Nanobody variants against UPF0235 protein A3F68_07200

A tryptophan sits on a strand of the target, UPF0235 protein A3F68_07200 from unclassified Acidobacteriota, in a site that spans several strands, part of a helix and a loop carrying basic residues. Every structure and binding effect described here is computed, and none is measured.

Target sequence: MTILVHVQPRAKQTKIVMDSSGGWKLYLTAPPVDGKANEACIHFLAKELHIPRSKVRLISGIKSRKKVFAIDGITDQEFRRLLG

Starting nanobody: QVQLQESGGGLVQAGGSLRLSCTTSGFTSSIYAISWFRQAPGEEREFVGAIMLEEGETDYADSVKGRFTISRDNAKNTFYLQMNSLKTEDTAVYYCAAFAATKGIGWLLKPYWGQGTQVTVSS

A model of the two together, with the target as the first chain:
């Protein structure tokens, strides 16, 4: 599956929520340095979905707060159930 | 009807250059990213690079960094993959893909694929 996530770095805790507009917002404690924030996203998503990190790929948005991820082996229903 | 059409593939000598085009049409949802993938015979489809359409940010696979560049012609809804310093291992069918919002679910992106264009790099 392919998803759009809006990332908020330098948060007090790492968490993901569905915001009022119906989008996924991922809060990270990591600083807004591209490599650290991107690795934190991949690590968090793989952990919460119980899949290997190799199944989570950042397709686009390396320097953007709106990031596009490909996630293999997870349906949109499973994603919503596990993270919602 | 949503369509992606690749063009510009062909035969090129190693060390040469080639520019691929991907023309998009019929999208009613926002396109968030355009990506290029490639597939050699007997291999899985491999990510090559992408452009985020909001900010124009690009990213590339390590195997092509410094040799390949993605650009956009906003007037024609056309995206380019400029391939320089080509190697025989770059031989593959190249696909463009668009990642656009699913109707009613803005965070779930649907991939739309072109038919592919063959690139053959001879030694």
């Amino acid at each position: 599956m392919t998803i759009l996530v809006h990332v908020q770095p330098r948060a007090k805790q790492t968490k993901i929520v569905m915001d009022s507009s119906g989008g996924w917002k991922l809060y990270l404690t990591a600083p807004p340095v591209d490599g650290k924030a991107n690795e934190a996203c991949i690590h968090f998503l793989a952990k919460e979905l119980h899949i290997p990190r190799s199944k989570v790929r950042l397709i686009s948005g390396i320097k953007s707060r709106k990031k596009v991820f490909a996630i293999d082996g997870i349906t949109d229903q499973e994603f919503r159930r596990l993270l919602g | 009807q949503v369509q992606l059409q690749e063009s510009g593939g062909g035969l090129v000598q190693a060390g040469g250059s080639l520019r691929l085009s991907c023309t998009t049409s019929g999208f009613t949802s926002s396109i968030y990213a355009i990506s290029w993938f490639r597939q050699a015979p007997g291999e899985e489809r491999e990510f090559v690079g992408a452009i985020m359409l909001e900010e124009g940010e690009t990213d590339y696979a390590d195997s092509v960094k410094g040799r390949f560049t993605i650009s956009r012609d906003n007037a024609k809804n056309t995206f380019y993959l400029q391939m320089n310093s080509l190697k025989t291992e770059d031989t593959a069918v190249y696909y463009c893909a668009a990642f656009a919002a699913t109707k009613g679910i803005g965070w779930l992106l649907k991939p739309y694929w072109g038919q592919g264009t063959q690139v053959t790099v001879s030694s």

Numbering is sequential along each chain and follows no antibody scheme. Every swap is made in the binder, on the running best.

The first variant combines E54→R in CDR2 with L108→Y in CDR3. E54 forms a salt bridge with target K66, and L108 rests against target D76. There is reason to expect that the pair weakens binding. The variant cannot be placed reliably on the target. Arginine may repel K66, but the tyrosine could also contribute.

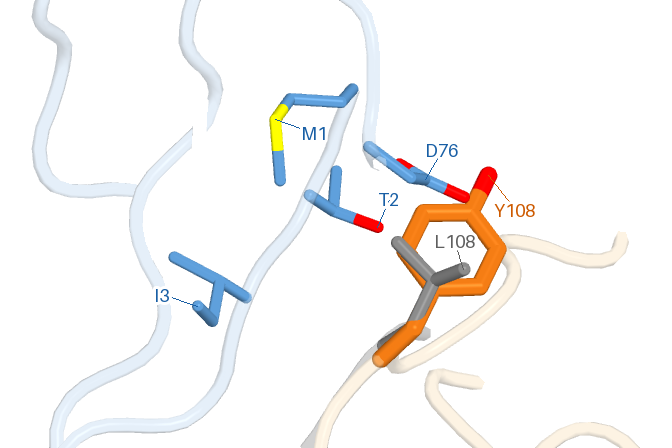
L108→Y beside target M1, T2, I3 and D76, with the old side chain gray, the new one orange and target residues blue. The close-ups each come from a single predicted structure, whose polar contacts are dashed; some don't hold up in repeat predictions, and the text doesn't count them.

Y32→K changes a CDR1 residue that lies against target L4. With this swap, the binder is predicted to bind better, and it becomes the running best. K32 still meets L4, while binder M52 gains contact with target K66 and binder D59 hydrogen-bonds to the backbone of target K63. A slimmer, flexible chain may let CDR2 settle closer.

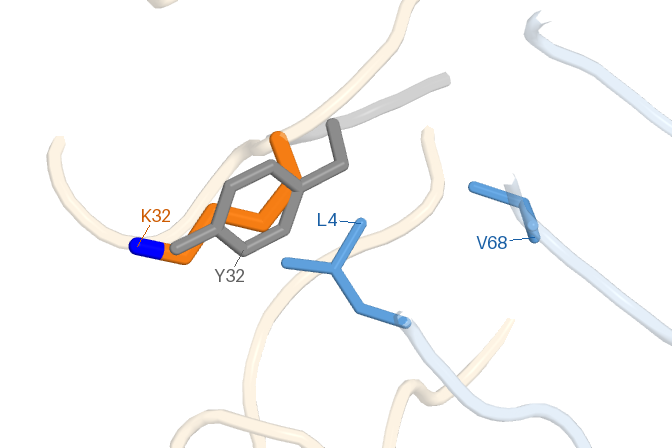
Y32→K beside target L4 and V68.

F99→Y adds a hydroxyl to a CDR3 ring touching target T2, I59 and V68. The variant is a comparable predicted hit to the running best, so F99 stays. Tyrosine keeps T2 and I59 but loses V68, and binder D59 loses contacts with target G61 and K63. The shared ring probably does most of the work.

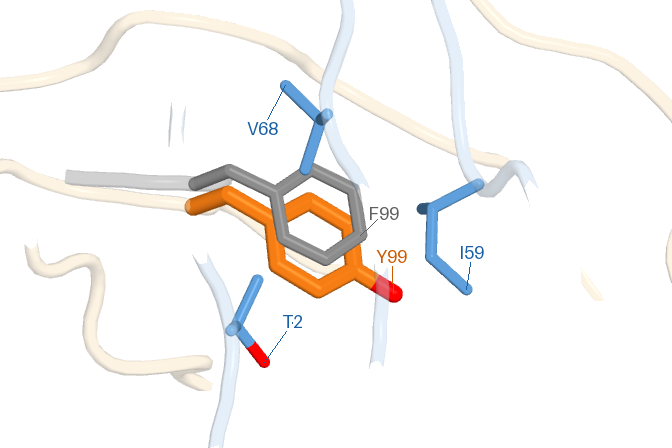
F99→Y beside target T2, I59 and V68.

W107→L shrinks a CDR3 residue that contacts target M1, I3, M18, W24, F79 and R80 and makes a backbone hydrogen bond with target L4. Binding is expected to be far weaker. No dependable bound arrangement emerges; leucine is probably too small to cover this largely hydrophobic patch.

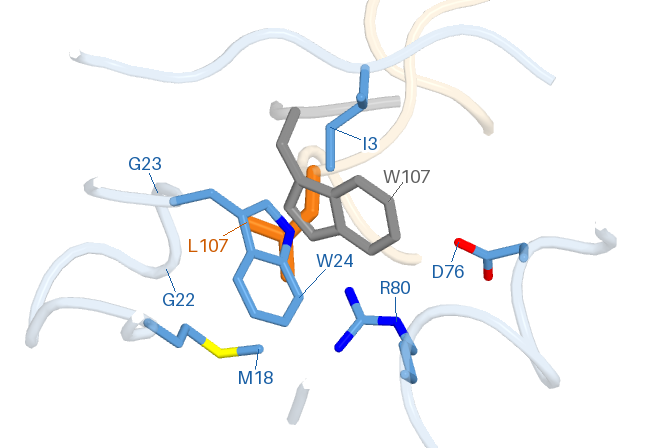
W107→L among target I3, M18, W24, D76 and R80.

K32→F puts a ring where the lysine touches target L4. The binder ends up with far worse predicted binding. Its placement is uncertain, so contacts offer no explanation, though both aromatics tried here rank below lysine.

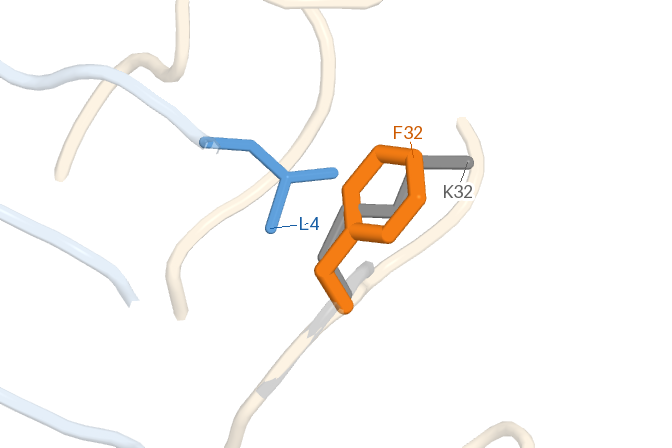
K32→F beside target L4.

G106→P replaces a CDR3 glycine that only grazes target L4. This is a stronger predicted hit and is carried forward. Proline rests on target G22, although binder D59 loses its hydrogen bond to target K63 and binder W107 loses target M1. Restricting the backbone next to W107 may lower the cost of ordering the loop.

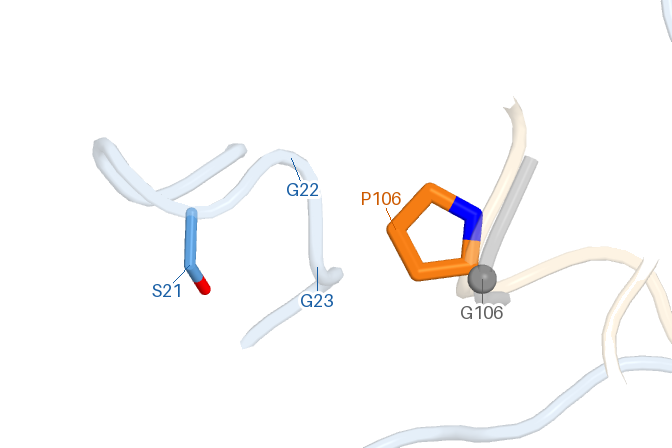
G106→P beside target S21, G22 and G23.

E54→L and L108→I together alter the salt-bridge partner of target K66 and the leucine against target D76. There is reason to expect far weaker binding, and both are dropped. The model finds no convincing complex. Losing the charge pair is a plausible cause, but isoleucine's branching near the backbone could also disturb CDR3.

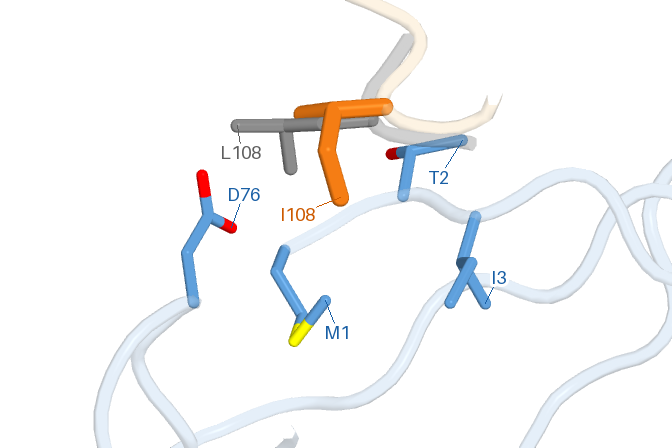
L108→I beside target M1, T2, I3 and D76.

P106→L comes with L109→W, both in CDR3. P106 touches target G22; L109 pairs its backbone with target T2 and lies against target T2, I3, L4 and V68. The binder ends up binding far worse in the prediction, with no trustworthy placement. Tryptophan may be too bulky for the backbone pairing, though neither swap is tested alone.

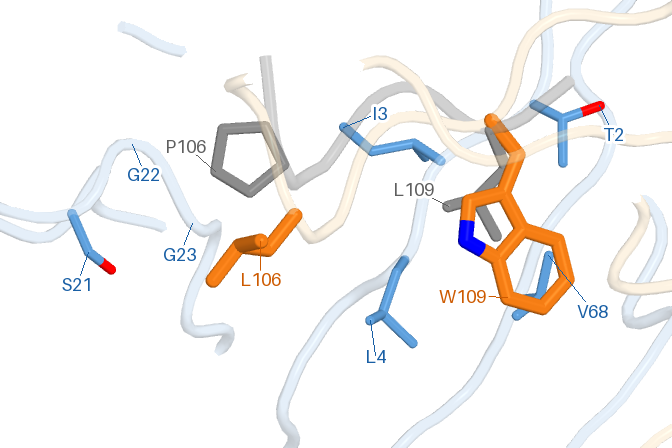
L109→W and P106→L near target T2, I3, L4, G22 and V68.

M52→Q changes a CDR2 methionine lying across target S60, G61, S64, K66 and V68. The variant is a weaker predicted hit than the running best. Glutamine hydrogen-bonds to S60 and the K66 backbone, while binder S35 loses its own bond to S60. The new bonds apparently do not repay the lost nonpolar contact and the cost of stripping water from an amide.

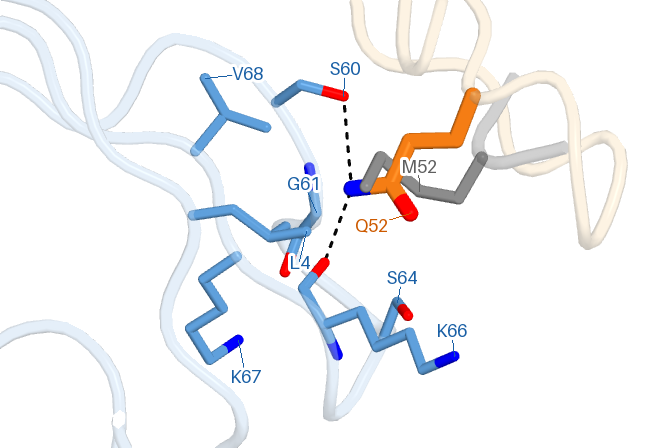
M52→Q among target S60, G61, S64, K66 and V68.

M52→E puts an acid against the same target residues. This swap is expected to weaken binding, so methionine stays. Glutamate only brushes target S64 and K66, and the bond from binder S35 to target S60 again disappears. A charge seems poorly suited to this spot, even with a lysine nearby.

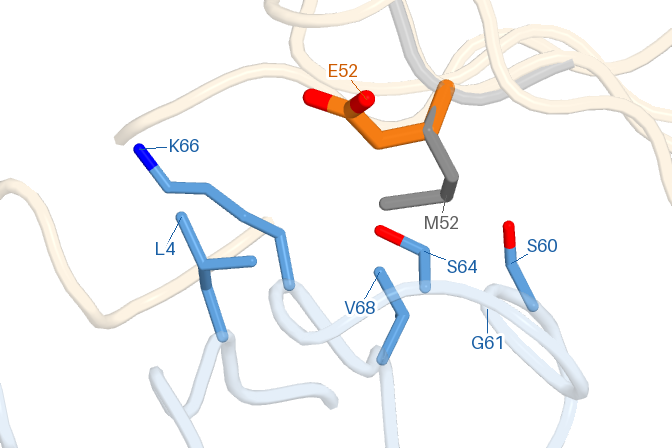
M52→E among target S60, G61, S64, K66 and V68.

K32→F is tried with P106 now present, replacing the lysine against target L4. Modelled binding ends up worse, and K32 stays. The ring reaches target L4, K66 and V68, but binder M52 loses target S64 and K66. Phenylalanine may gain its contacts at the expense of CDR2.

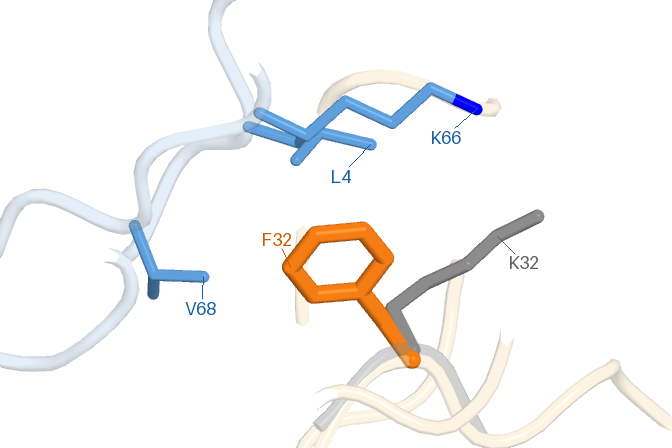
K32→F beside target L4, K66 and V68.

P106→S exchanges the proline on target G22 for a small polar residue. The predicted hit is comparable, and P106 stays. Serine skims target L4, S21, G22 and G23, while binder F47 gains target I62 and binder D59 regains target K63. Since serine does about as well, the benefit may come from replacing the very flexible glycine more than from proline's ring.

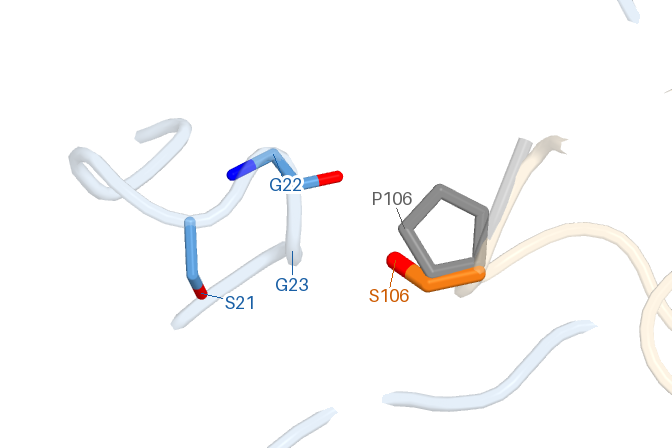
P106→S beside target S21, G22 and G23.

W107→M replaces the indole now contacting target I3, M18, W24, D76 and F79. There is reason to expect much weaker binding. The complex cannot be modelled with confidence. Methionine is hydrophobic, but probably cannot stand in for a broad, rigid ring system.

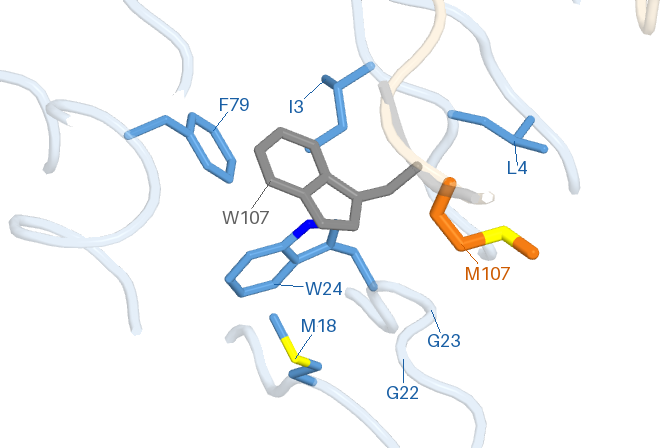
W107→M among target I3, M18, W24 and F79.

W107→F offers the same target patch a single aromatic ring. Here the binder is computed to bind far worse, again without a reliable placement, and W107 stays. Together with leucine and methionine, this suggests that the patch needs the size and shape of the whole indole.

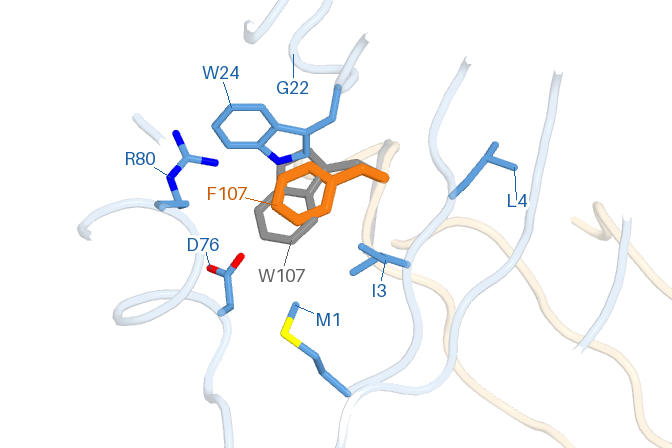
W107→F among target M1, I3, W24, D76 and R80.

F99→Y is tried in the P106 background, where the ring still touches target T2, I59 and V68. It is a comparable hit by prediction and is not kept. Tyrosine retains those neighbours. Binder E55 and W107 gain contact with target K66 and M1 respectively, while binder S35 and D59 lose hydrogen bonds to target S60 and G61. These shifts may cancel out.

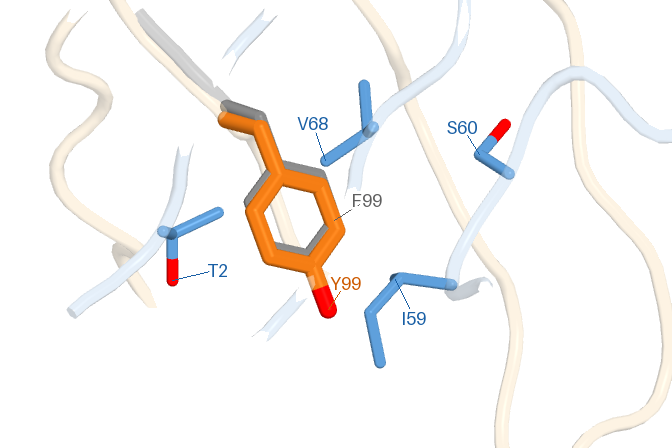
F99→Y beside target T2, I59, S60 and V68.

K32→I is paired with D59→F in CDR2. K32 touches target L4, while D59 lies against target I62 and hydrogen-bonds to the backbone of target G61 and I62. The pair is expected to weaken binding greatly. I32 makes only glancing contact with target L4 and V68. F59 still meets I62, but its ring cannot accept those hydrogen bonds. Binder E57 shifts from target S64 to K63, and binder S35 loses target S60. Lost polar anchoring is a plausible cause, but the swaps cannot be separated.

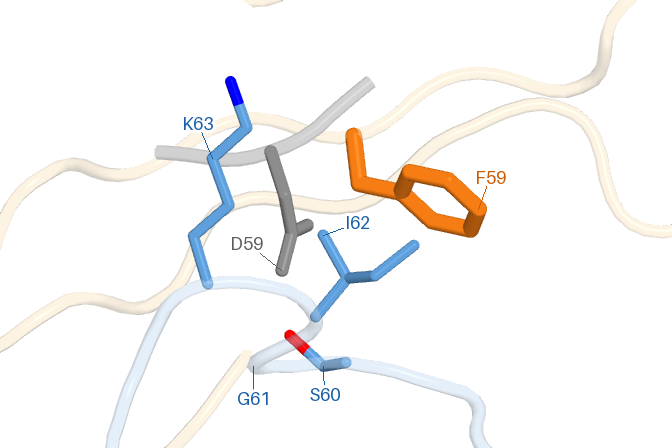
D59→F beside target S60, G61, I62 and K63.

E54→D and E57→I change CDR2, where E54 forms the salt bridge with target K66 and E57 touches target S64. The binder ends up with better predicted binding, and both swaps are carried forward. D54 keeps the bridge and also lies against K66, while I57 covers target K63 and S64; binder M52 loses K66. The shorter acid may fit more snugly, and isoleucine may suit the hydrocarbon stem of K63, but neither can be credited alone.

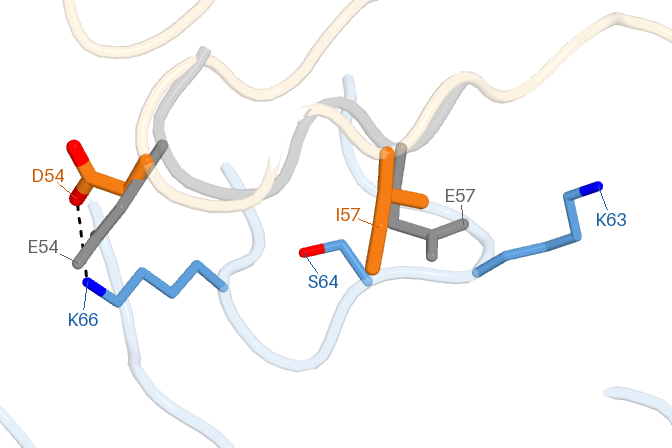
E57→I and E54→D beside target K63, S64 and K66.

M52→E is tried in this altered CDR2, where methionine touches target S60, G61 and S64. It is a far weaker predicted hit than the running best. Glutamate scarcely reaches target S64 and K66. Binder K32 loses target L4, and binder S35 and E55 lose hydrogen bonds to target S60 and S64. A poorly accommodated charge probably unsettles its neighbours.

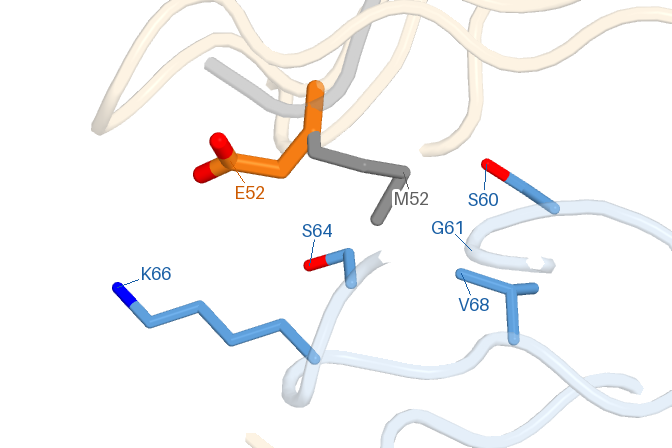
M52→E among target S60, G61, S64, K66 and V68.

The best design overall carries Y32→K, E54→D, E57→I and G106→P. It ranks far above the start in predicted binding, and its interface is modelled with confidence.

Final sequence: QVQLQESGGGLVQAGGSLRLSCTTSGFTSSIKAISWFRQAPGEEREFVGAIMLDEGITDYADSVKGRFTISRDNAKNTFYLQMNSLKTEDTAVYYCAAFAATKGIPWLLKPYWGQGTQVTVSS

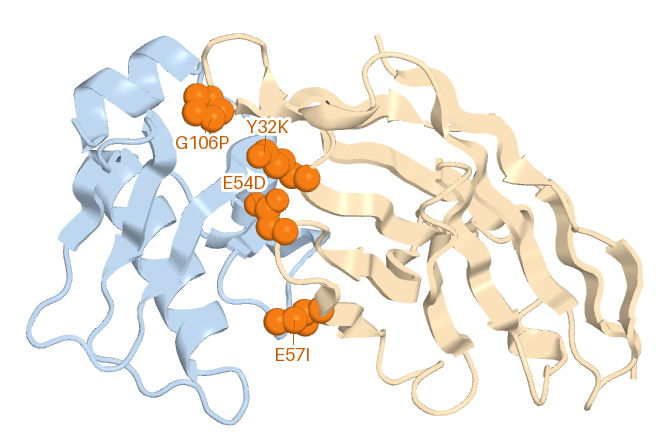
The whole final complex, with the target pale blue, the binder pale orange and side chains that differ from the start as orange spheres.

The predictions favor a CDR3 whose backbone pairs with target T2 and L4, with tryptophan at binder position 107 covering the patch around target W24. Leucine, methionine and phenylalanine are all poor substitutes there. Proline or serine suits binder position 106 better than glycine, and either phenylalanine or tyrosine serves at 99. The leucines at 108 and 109 are best kept, although they are changed only in paired swaps.

In CDR2, the predictions favor methionine at 52, an acid at 54 facing target K66, isoleucine at 57 against target K63, and aspartate at 59 bonding to the target's loop backbone; the evidence for 54, 57 and 59 also comes from pairs. In CDR1 they favor lysine at 32. They argue against an aromatic ring at 32 and against glutamine or glutamate at 52, even where the new side chain makes contacts of its own.